# Fitting a minibinder to nucleoside diphosphate kinase

The surface covered by this binder is a patchwork of helices and loops, with aromatic side chains set among charged and polar ones. It belongs to a nucleoside diphosphate kinase from an unclassified member of Candidatus Nanohaloarchaea. The binder has 85 residues and four helices.

Target sequence: MEDAKYIERTFVALKPDAVKRGIVGEVIEHFETAGFKISGIKMVQATDQLLEKHYEEHVNKSFYEGLAEYMQEGPIIAMVLEGVHAAENVRKIVGDTSNREAHPSTIRGKFGHMSMDHADEEGTQYKNIIHASEPGEAEREIEIWFEEDELHDYQVVYGEEIK

Starting binder: SDDDEDFVNYMFRNSSSPRTQRLREVLQAAMRFFRERGYRPDRGGNREEFDRLADEFAAEWRAEHPDEDDDSIKEMIEFFKAWLQ

Structure prediction before any mutation:
């Protein structure tokens, strides 16, 4: 099928604030409802070494320590997703649309709004739930976060109808 | 707003260098600038809109601080780009 030639992988990480809020299942549902296959998933406590690779362009910046401390506040759910134009389309599901504020149907839009219904911890409005690879960075990030034996190749029952 | 100040205080709670203090000031000003224009990086604002608004902010900041170099502006832009991933 023509759409099959655009099948690629991307990386997402549900950041510690998403895990602490107990929204992991709803986040995963957004991706599965959009037709993405889960090739790998794990809970991990990020190490200094992992983050230094992930953020290698930023390690010498004055904001790096705070960014790394945020990503280490608790465990992360790391995932590899596979589907049509995965890096671009997963970022749109996360919230990277043409709007100045993420659309309410996106992960960041939906759960950014819902955080206002609970007394927020200091700084929670700027914690943004999820990381998704930029196009062109996905394979590098997958290699940083996953070993080969943590990734699984299987057939989704309805995968040939992926849009 | 108090939310912007709280976030900046959180991000830099273990740093007091003069360069970090200037970045804090630039970040707070940028966050206010974005919010006044309806851009919400805390709610997943679009990358292309960020680029446009960051350029406008930088131009205004330079006009108001003509004796400063661009280091803190560049670092503010890099911070938000890292954050928006």
């Amino acid at each position: 099928m023509e759409d099959a030639k655009y099948i690629e992988r991307t990386f997402v990480a549900l950041k510690p604030d998403a895990v602490k809020r107990g929204i992991v299942g709803e986040v995963i549902e957004h991706f599965e409802t959009a037709g993405f296959k889960i090739s790998g998933i794990k809970m991990v406590q990020a190490t200094d070494q992992l983050l230094e690779k992930h953020y290698e362009e930023h390690v010498n910046k004055s904001f790096y320590e705070g960014l790394a401390e945020y990503m280490q506040e608790g465990p992360i759910i790391a995932m590899v997703l596979e589907g049509v134009h995965a890096a671009e389309n997963v970022r749109k599901i996360v919230g990277d649309t043409s709007n100045r504020e993420a659309h309410p149907s996106t992960i960041r839009g939906k759960f950014g709004h819902m955080s206002m219904d609970h007394a927020d911890e200091e700084g929670t409005q700027y914690k943004n739930i999820i990381h998704a690879s930029e196009p062109g960075e996905a394979e590098r990030e997958i290699e940083i976060w996953f070993e080969e034996d943590e990734l699984h190749d299987y057939q989704v029952v309805y995968g040939e109808e992926i849009k | 707003s108090d939310d912007d100040e709280d976030f900046v205080n959180y991000m830099f709670r273990n740093s007091s260098s003069p360069r970090t203090q200037r970045l804090r000031e630039v970040l707070q000003a940028a966050m206010r600038f974005f919010r006044e224009r309806g851009y919400r990086p805390d709610r997943g604002g679009n990358r292309e809109e960020f680029d446009r608004l960051a350029d406008e902010f930088a131009a205004e900041w330079r006009a108001e601080h003509p004796d400063e170099d661009d280091d803190s502006i560049k670092e503010m832009i890099e911070f938000f780009k890292a954050w928006l991933q």

All structures here are computed, and the outcomes come from evaluating their interfaces, not from experiments. Each variant is built on, and compared with, the best design so far, called the current lead. Mutations always refer to the binder.

## The central loop and its flanking helices

Asn46Asp makes the starting design rank far worse. The binder's Asn46 lies in the central loop, between helices 2 and 3, where it hydrogen-bonds to the target's Asp96 and to the backbone of Thr97 and Asn99. With aspartate there, the binder cannot be placed reliably. Repulsion between the new carboxylate and target Asp96 may contribute.

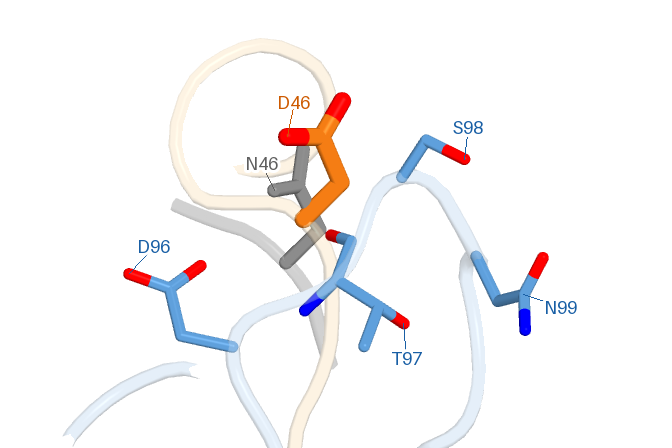
Asn46Asp overlaid on the earlier pose, with the old side chain gray, the new one orange, and target residues Asp96, Thr97, Ser98 and Asn99 blue. Dashes in these pictures mark polar contacts in a single prediction; the description keeps to bonds found in a majority of the models.

With Asn14Ser, Asp42Leu and Arg43Pro together, the modelled interface deteriorates. Just after helix 1, the binder's Ser14 retains a hydrogen bond to target Glu69. In the central loop, Leu42 only grazes target Tyr126, while Pro43 trades a salt bridge to target Glu101 for contacts with Arg108 and Asn128. The binder's Arg37 and Tyr39 also let go of target Arg100. No single mutation can be blamed.

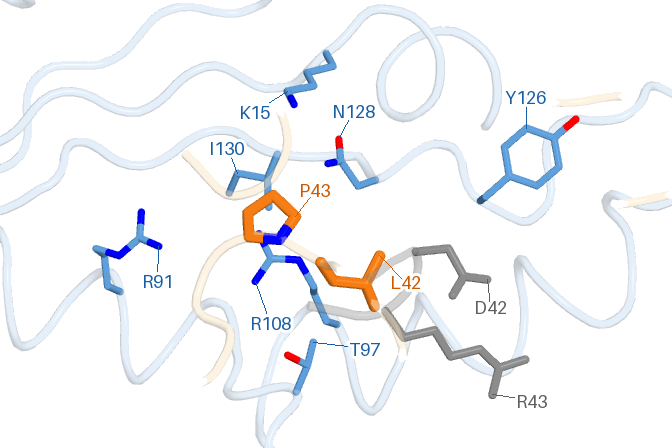
Arg43Pro and Asp42Leu near target Arg108, Tyr126 and Asn128, with the old binder overlaid on the new pose.

Phe12His is predicted to diminish binding sharply. The phenylalanine, on binder helix 1, rests against the target's Ser62 and Phe63, whereas the variant has no dependable binding position. Histidine is smaller and more polar, so it is probably a poorer partner for the target's aromatic ring.

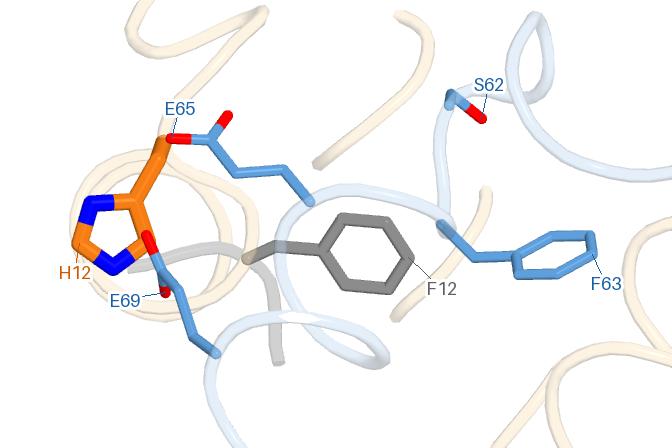
Phe12His overlaid on the earlier pose, beside target Ser62, Phe63, Glu65 and Glu69.

The combination of Arg37Glu, Arg40Met and Asp42Phe ranks worse. The binder's Arg37, on helix 2, and Arg40, in the central loop, both hydrogen-bond through their backbones to target Arg100, and neither replacement holds a lasting contact. Binder Phe42 does lie against target Tyr126, but the looser hold on Arg100 may outweigh that aromatic pairing.

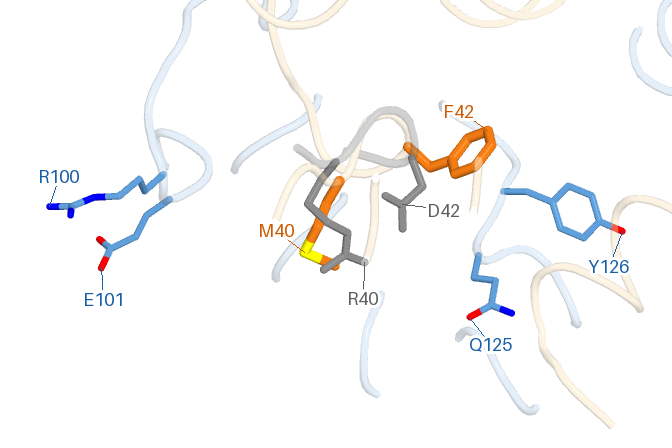
Asp42Phe and Arg40Met with target Arg100, Glu101, Gln125 and Tyr126.

A variant carrying Asp6Gly, Phe79Lys and Ala82Leu is much less likely to bind, by the model. It removes a helix 1 charge that sits unfavorably near target Glu122, but also alters two helix 4 contacts: Phe79 against target Phe63, and Ala82 against target His58. No trustworthy complex emerges. Burying a lysine, crowding by leucine and loosening a helix with glycine are all possible causes.

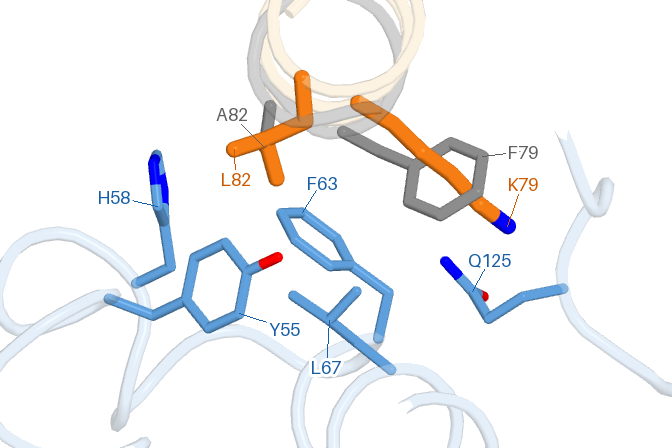
Ala82Leu and Phe79Lys among target Tyr55, His58, Phe63 and Leu67.

With Asp42Leu, Arg43Leu and Leu84Gln together, the modelled interface improves. Binder Leu42 lies against target Tyr126, and Leu43 gives up the salt bridge to target Glu101 to settle against Arg108 and Gly112. On binder helix 4, Gln84 keeps a backbone hydrogen bond to target Arg108 and adds one to Arg91. Leucine plausibly suits both a tyrosine ring and an arginine's hydrocarbon stem, although the credit cannot be divided. All three mutations carry forward into the new lead.

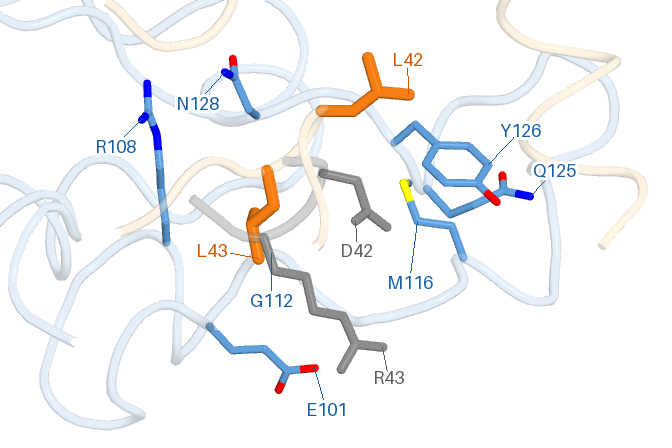
Arg43Leu and Asp42Leu with target Glu101, Arg108, Gly112 and Tyr126.

## Around the target's Arg100 and Phe63

Gly44Arg ranks far below the current lead. The central loop glycine only brushes target Ala102, while arginine forms a salt bridge with target Glu101. However, binder Arg37 and Tyr39 lose target Arg100, and binder Leu43 loses target Arg108. The larger residue seems to gain its ion pair at the expense of the loop's overall fit.

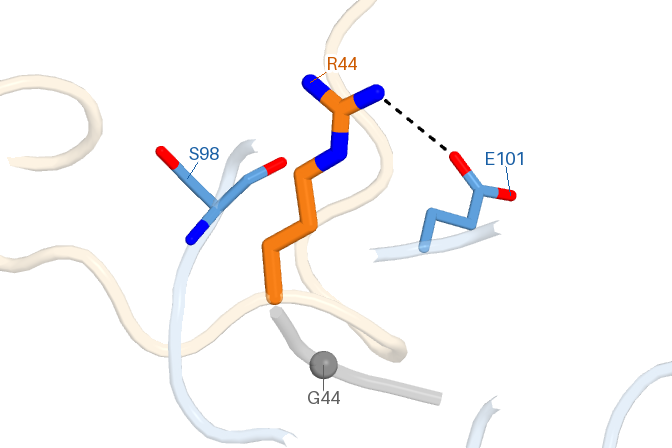
Gly44Arg beside target Ser98 and Glu101.

Glu75Ser is predicted to diminish binding. From binder helix 4, the glutamate lies along the target's Lys61 and Phe63 and hydrogen-bonds to both the backbone and side chain of Ser62. Serine keeps just a faint touch on Phe63, and is probably too short to reach the other partners.

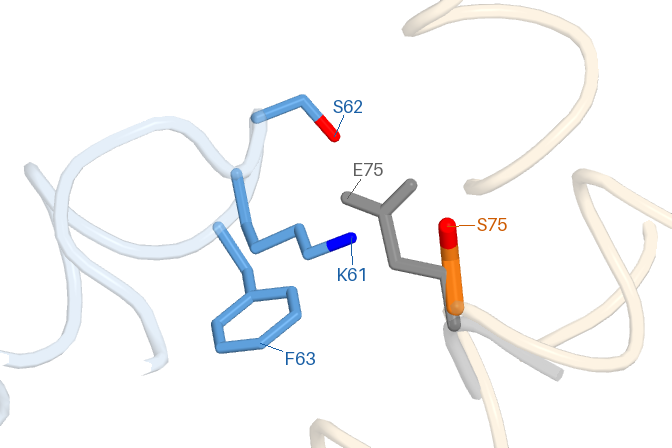
Glu75Ser facing target Lys61, Ser62 and Phe63.

When Arg40Ser, Gly44Trp and Glu75Trp are combined, the modelled interface deteriorates greatly. Both tryptophans find partners: binder Trp44 meets target Arg108, and binder Trp75 contacts target Ser62 and Phe63. Yet the whole binder shifts, and helix 1 loses contacts with the target's Glu73, Leu67 and Phe63. Making room for the bulky rings may be what displaces it.

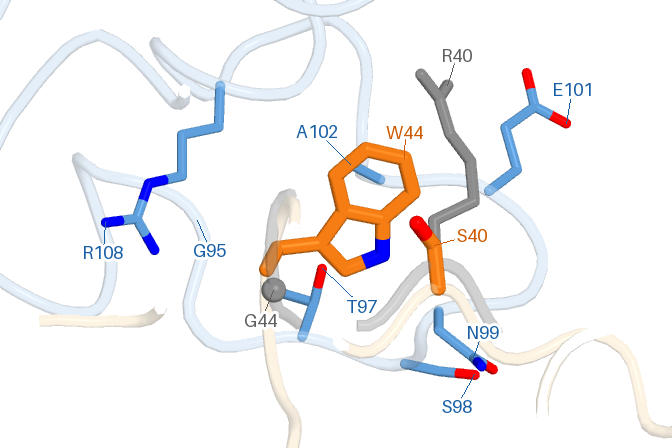
Gly44Trp and Arg40Ser near target Asn99, Glu101, Ala102 and Arg108.

Glu49Gln leaves the design less likely to bind, by the model. On binder helix 3, Glu49 lies against target Arg100 and forms a salt bridge with it, while glutamine makes no persistent contact. The two side chains are nearly the same size, which suggests that the negative charge is what matters.

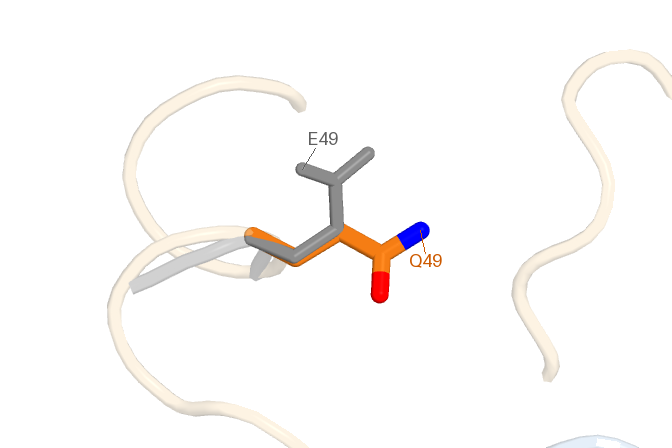
Glu49Gln with the old binder overlaid on the new pose and no target residue near enough to draw.

Together, Tyr39Pro, Arg52Leu and Glu78Met rank much worse. Binder Pro39 loses the tyrosine's contact with target Arg100, while Leu52, on helix 3, removes a positive charge near that same arginine. On helix 4, Met78 still fits against the target's His58, Lys61 and Phe63, but lacks glutamate's hydrogen bond to His58 and salt bridge to Lys61. These losses presumably exceed any relief from repulsion.

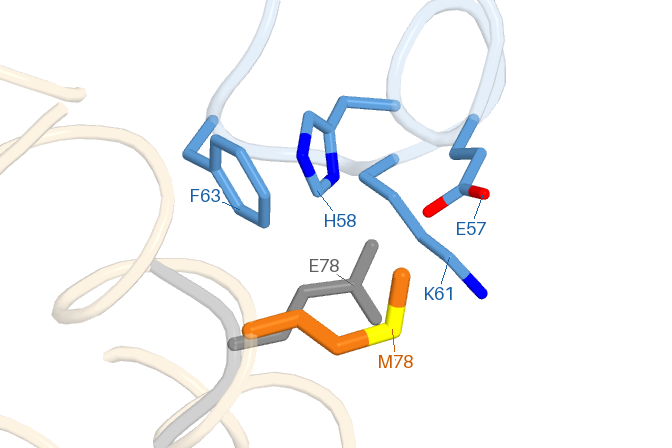
Glu78Met with target Glu57, His58, Lys61 and Phe63.

Arg40Gly is predicted to diminish binding substantially. In the current lead, this arginine only skims the target's Glu101, Gly112 and His113, so losing its own contacts hardly explains the result. Glycine may make the central loop too flexible, which would fit binder Arg37 detaching from target Arg100 and binder Leu43 from target Arg108.

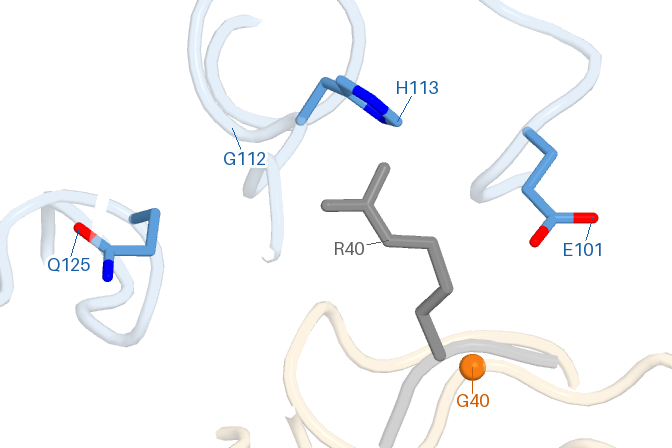
Arg40Gly near target Glu101, Gly112, His113 and Gln125.

Glu75Tyr ranks far worse than the current lead. Where glutamate hydrogen-bonds to target Ser62, tyrosine leaves the binder's placement uncertain. Taken with the serine and tryptophan variants, this suggests that the site suits a long, flexible, acidic side chain better than a short one or a rigid ring.

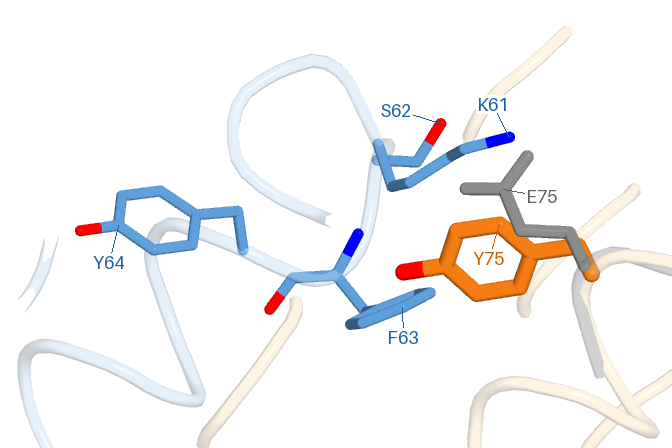
Glu75Tyr overlaid on the earlier pose, beside target Lys61, Ser62, Phe63 and Tyr64.

With Tyr39Phe, the modelled interface deteriorates. Only a hydroxyl group is removed, yet this central loop ring goes from resting on target Arg100 to scarcely reaching it, and binder Leu43 loses the target's Arg108 and Gly112. The hydroxyl has no evident hydrogen bond to the target, so it may act indirectly by positioning the loop.

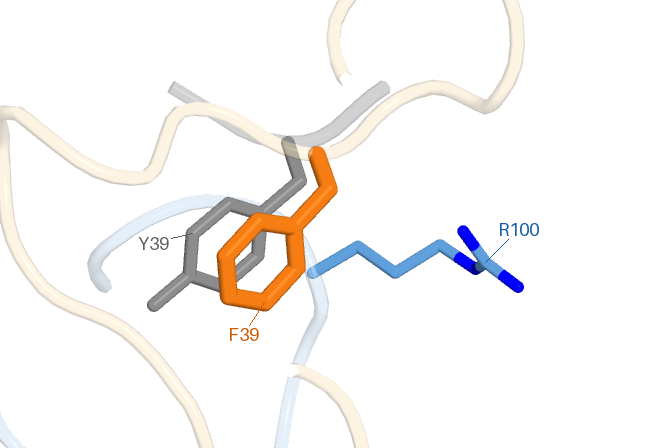
Tyr39Phe next to target Arg100.

## Around the target's Arg91, Asp96 and Glu134

Gln85Asn is predicted to boost binding. The binder's C-terminal residue stays against the target's His131 and Glu134, but exchanges a backbone hydrogen bond to target Arg108 for ones to Lys15 and His131. Its side chain now hydrogen-bonds to target Arg91, which binder Gln84 releases, and the backbone of binder Leu43 picks up target Arg108. An amide shorter by one methylene apparently fits this polar site better. This variant becomes the current lead.

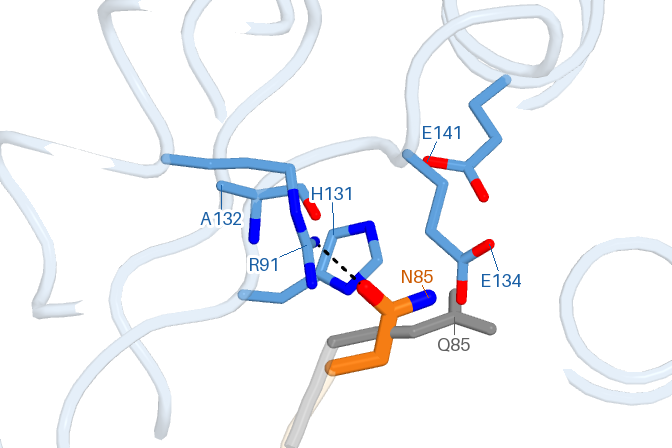
Gln85Asn among target Arg91, His131, Ala132 and Glu134.

A variant with Arg37Tyr, Asn46Ile and Arg47Gln is far less likely to bind, by the model. In the current lead, binder Arg37 and Asn46 both hydrogen-bond to target Arg100, and Arg47, on binder helix 3, forms a salt bridge with target Glu134. The variant finds no convincing placement. Disruption of this polar network is a likely cause, though each mutation's share is unknown.

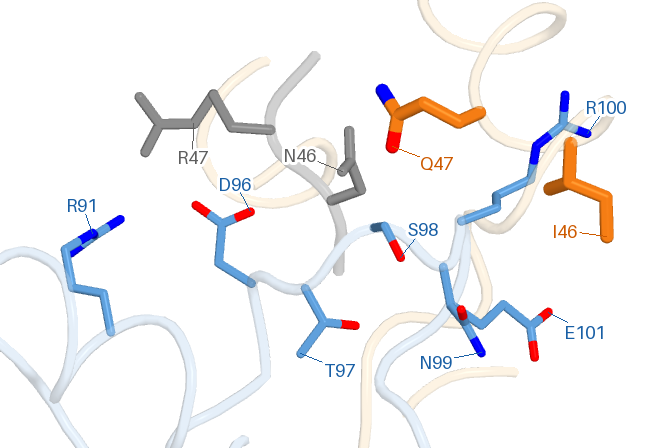
Asn46Ile and Arg47Gln overlaid on the earlier pose, near target Arg91, Asp96, Thr97 and Arg100.

Asn46Asp, now applied to the current lead, ranks worse. Asparagine here hydrogen-bonds to the backbone of the target's Thr97 and Arg100, whereas aspartate makes only glancing contact with Thr97 and Ser98. An amide can donate a hydrogen bond and a carboxylate cannot, which may explain why this mutation loses in both backgrounds.

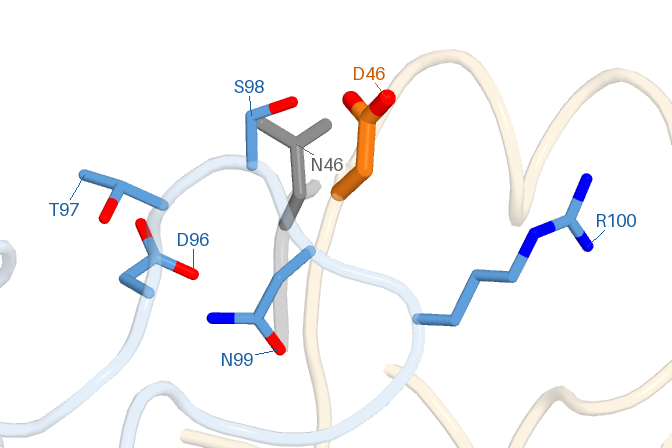
Asn46Asp alongside the target loop from Asp96 to Arg100.

## The whole interface

The best design overall carries Asp42Leu, Arg43Leu, Leu84Gln and Gln85Asn. It ranks far better than the starting binder, and its interface is predicted with confidence.

Final binder: SDDDEDFVNYMFRNSSSPRTQRLREVLQAAMRFFRERGYRPLLGGNREEFDRLADEFAAEWRAEHPDEDDDSIKEMIEFFKAWQN

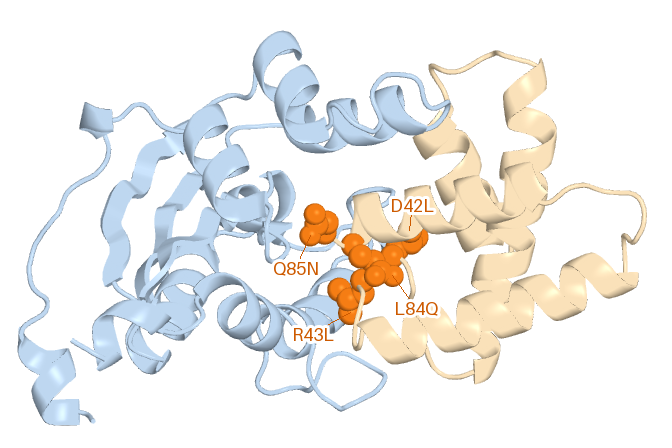
The final complex, with the target pale blue, the binder pale orange, and side chains that differ from the start shown as orange spheres.

The predictions favor leucines at binder positions 42 and 43, facing the target's Tyr126, Arg108 and Gly112, together with glutamine at binder position 84, although these are supported only as a set. At the C-terminus they prefer the short amide of Asn85, within reach of target Arg91.

Along the target loop that holds Arg100, they favor tyrosine at binder position 39, asparagine at 46 and a negative charge at 49. Even close chemical relatives rank worse at each. Around the target's His58, Lys61, Ser62 and Phe63, they favor a nonpolar ring at binder position 12 and glutamate at 75. The binder's Glu78, Phe79 and Arg47 also look worth keeping, but are changed only alongside other residues.

By the model, the things to avoid are bulk at binder position 44, glycine at 40, and short or aromatic side chains at 75. More generally, the predictions favor new contacts that leave the binder's hold on target Arg100 and Phe63 intact.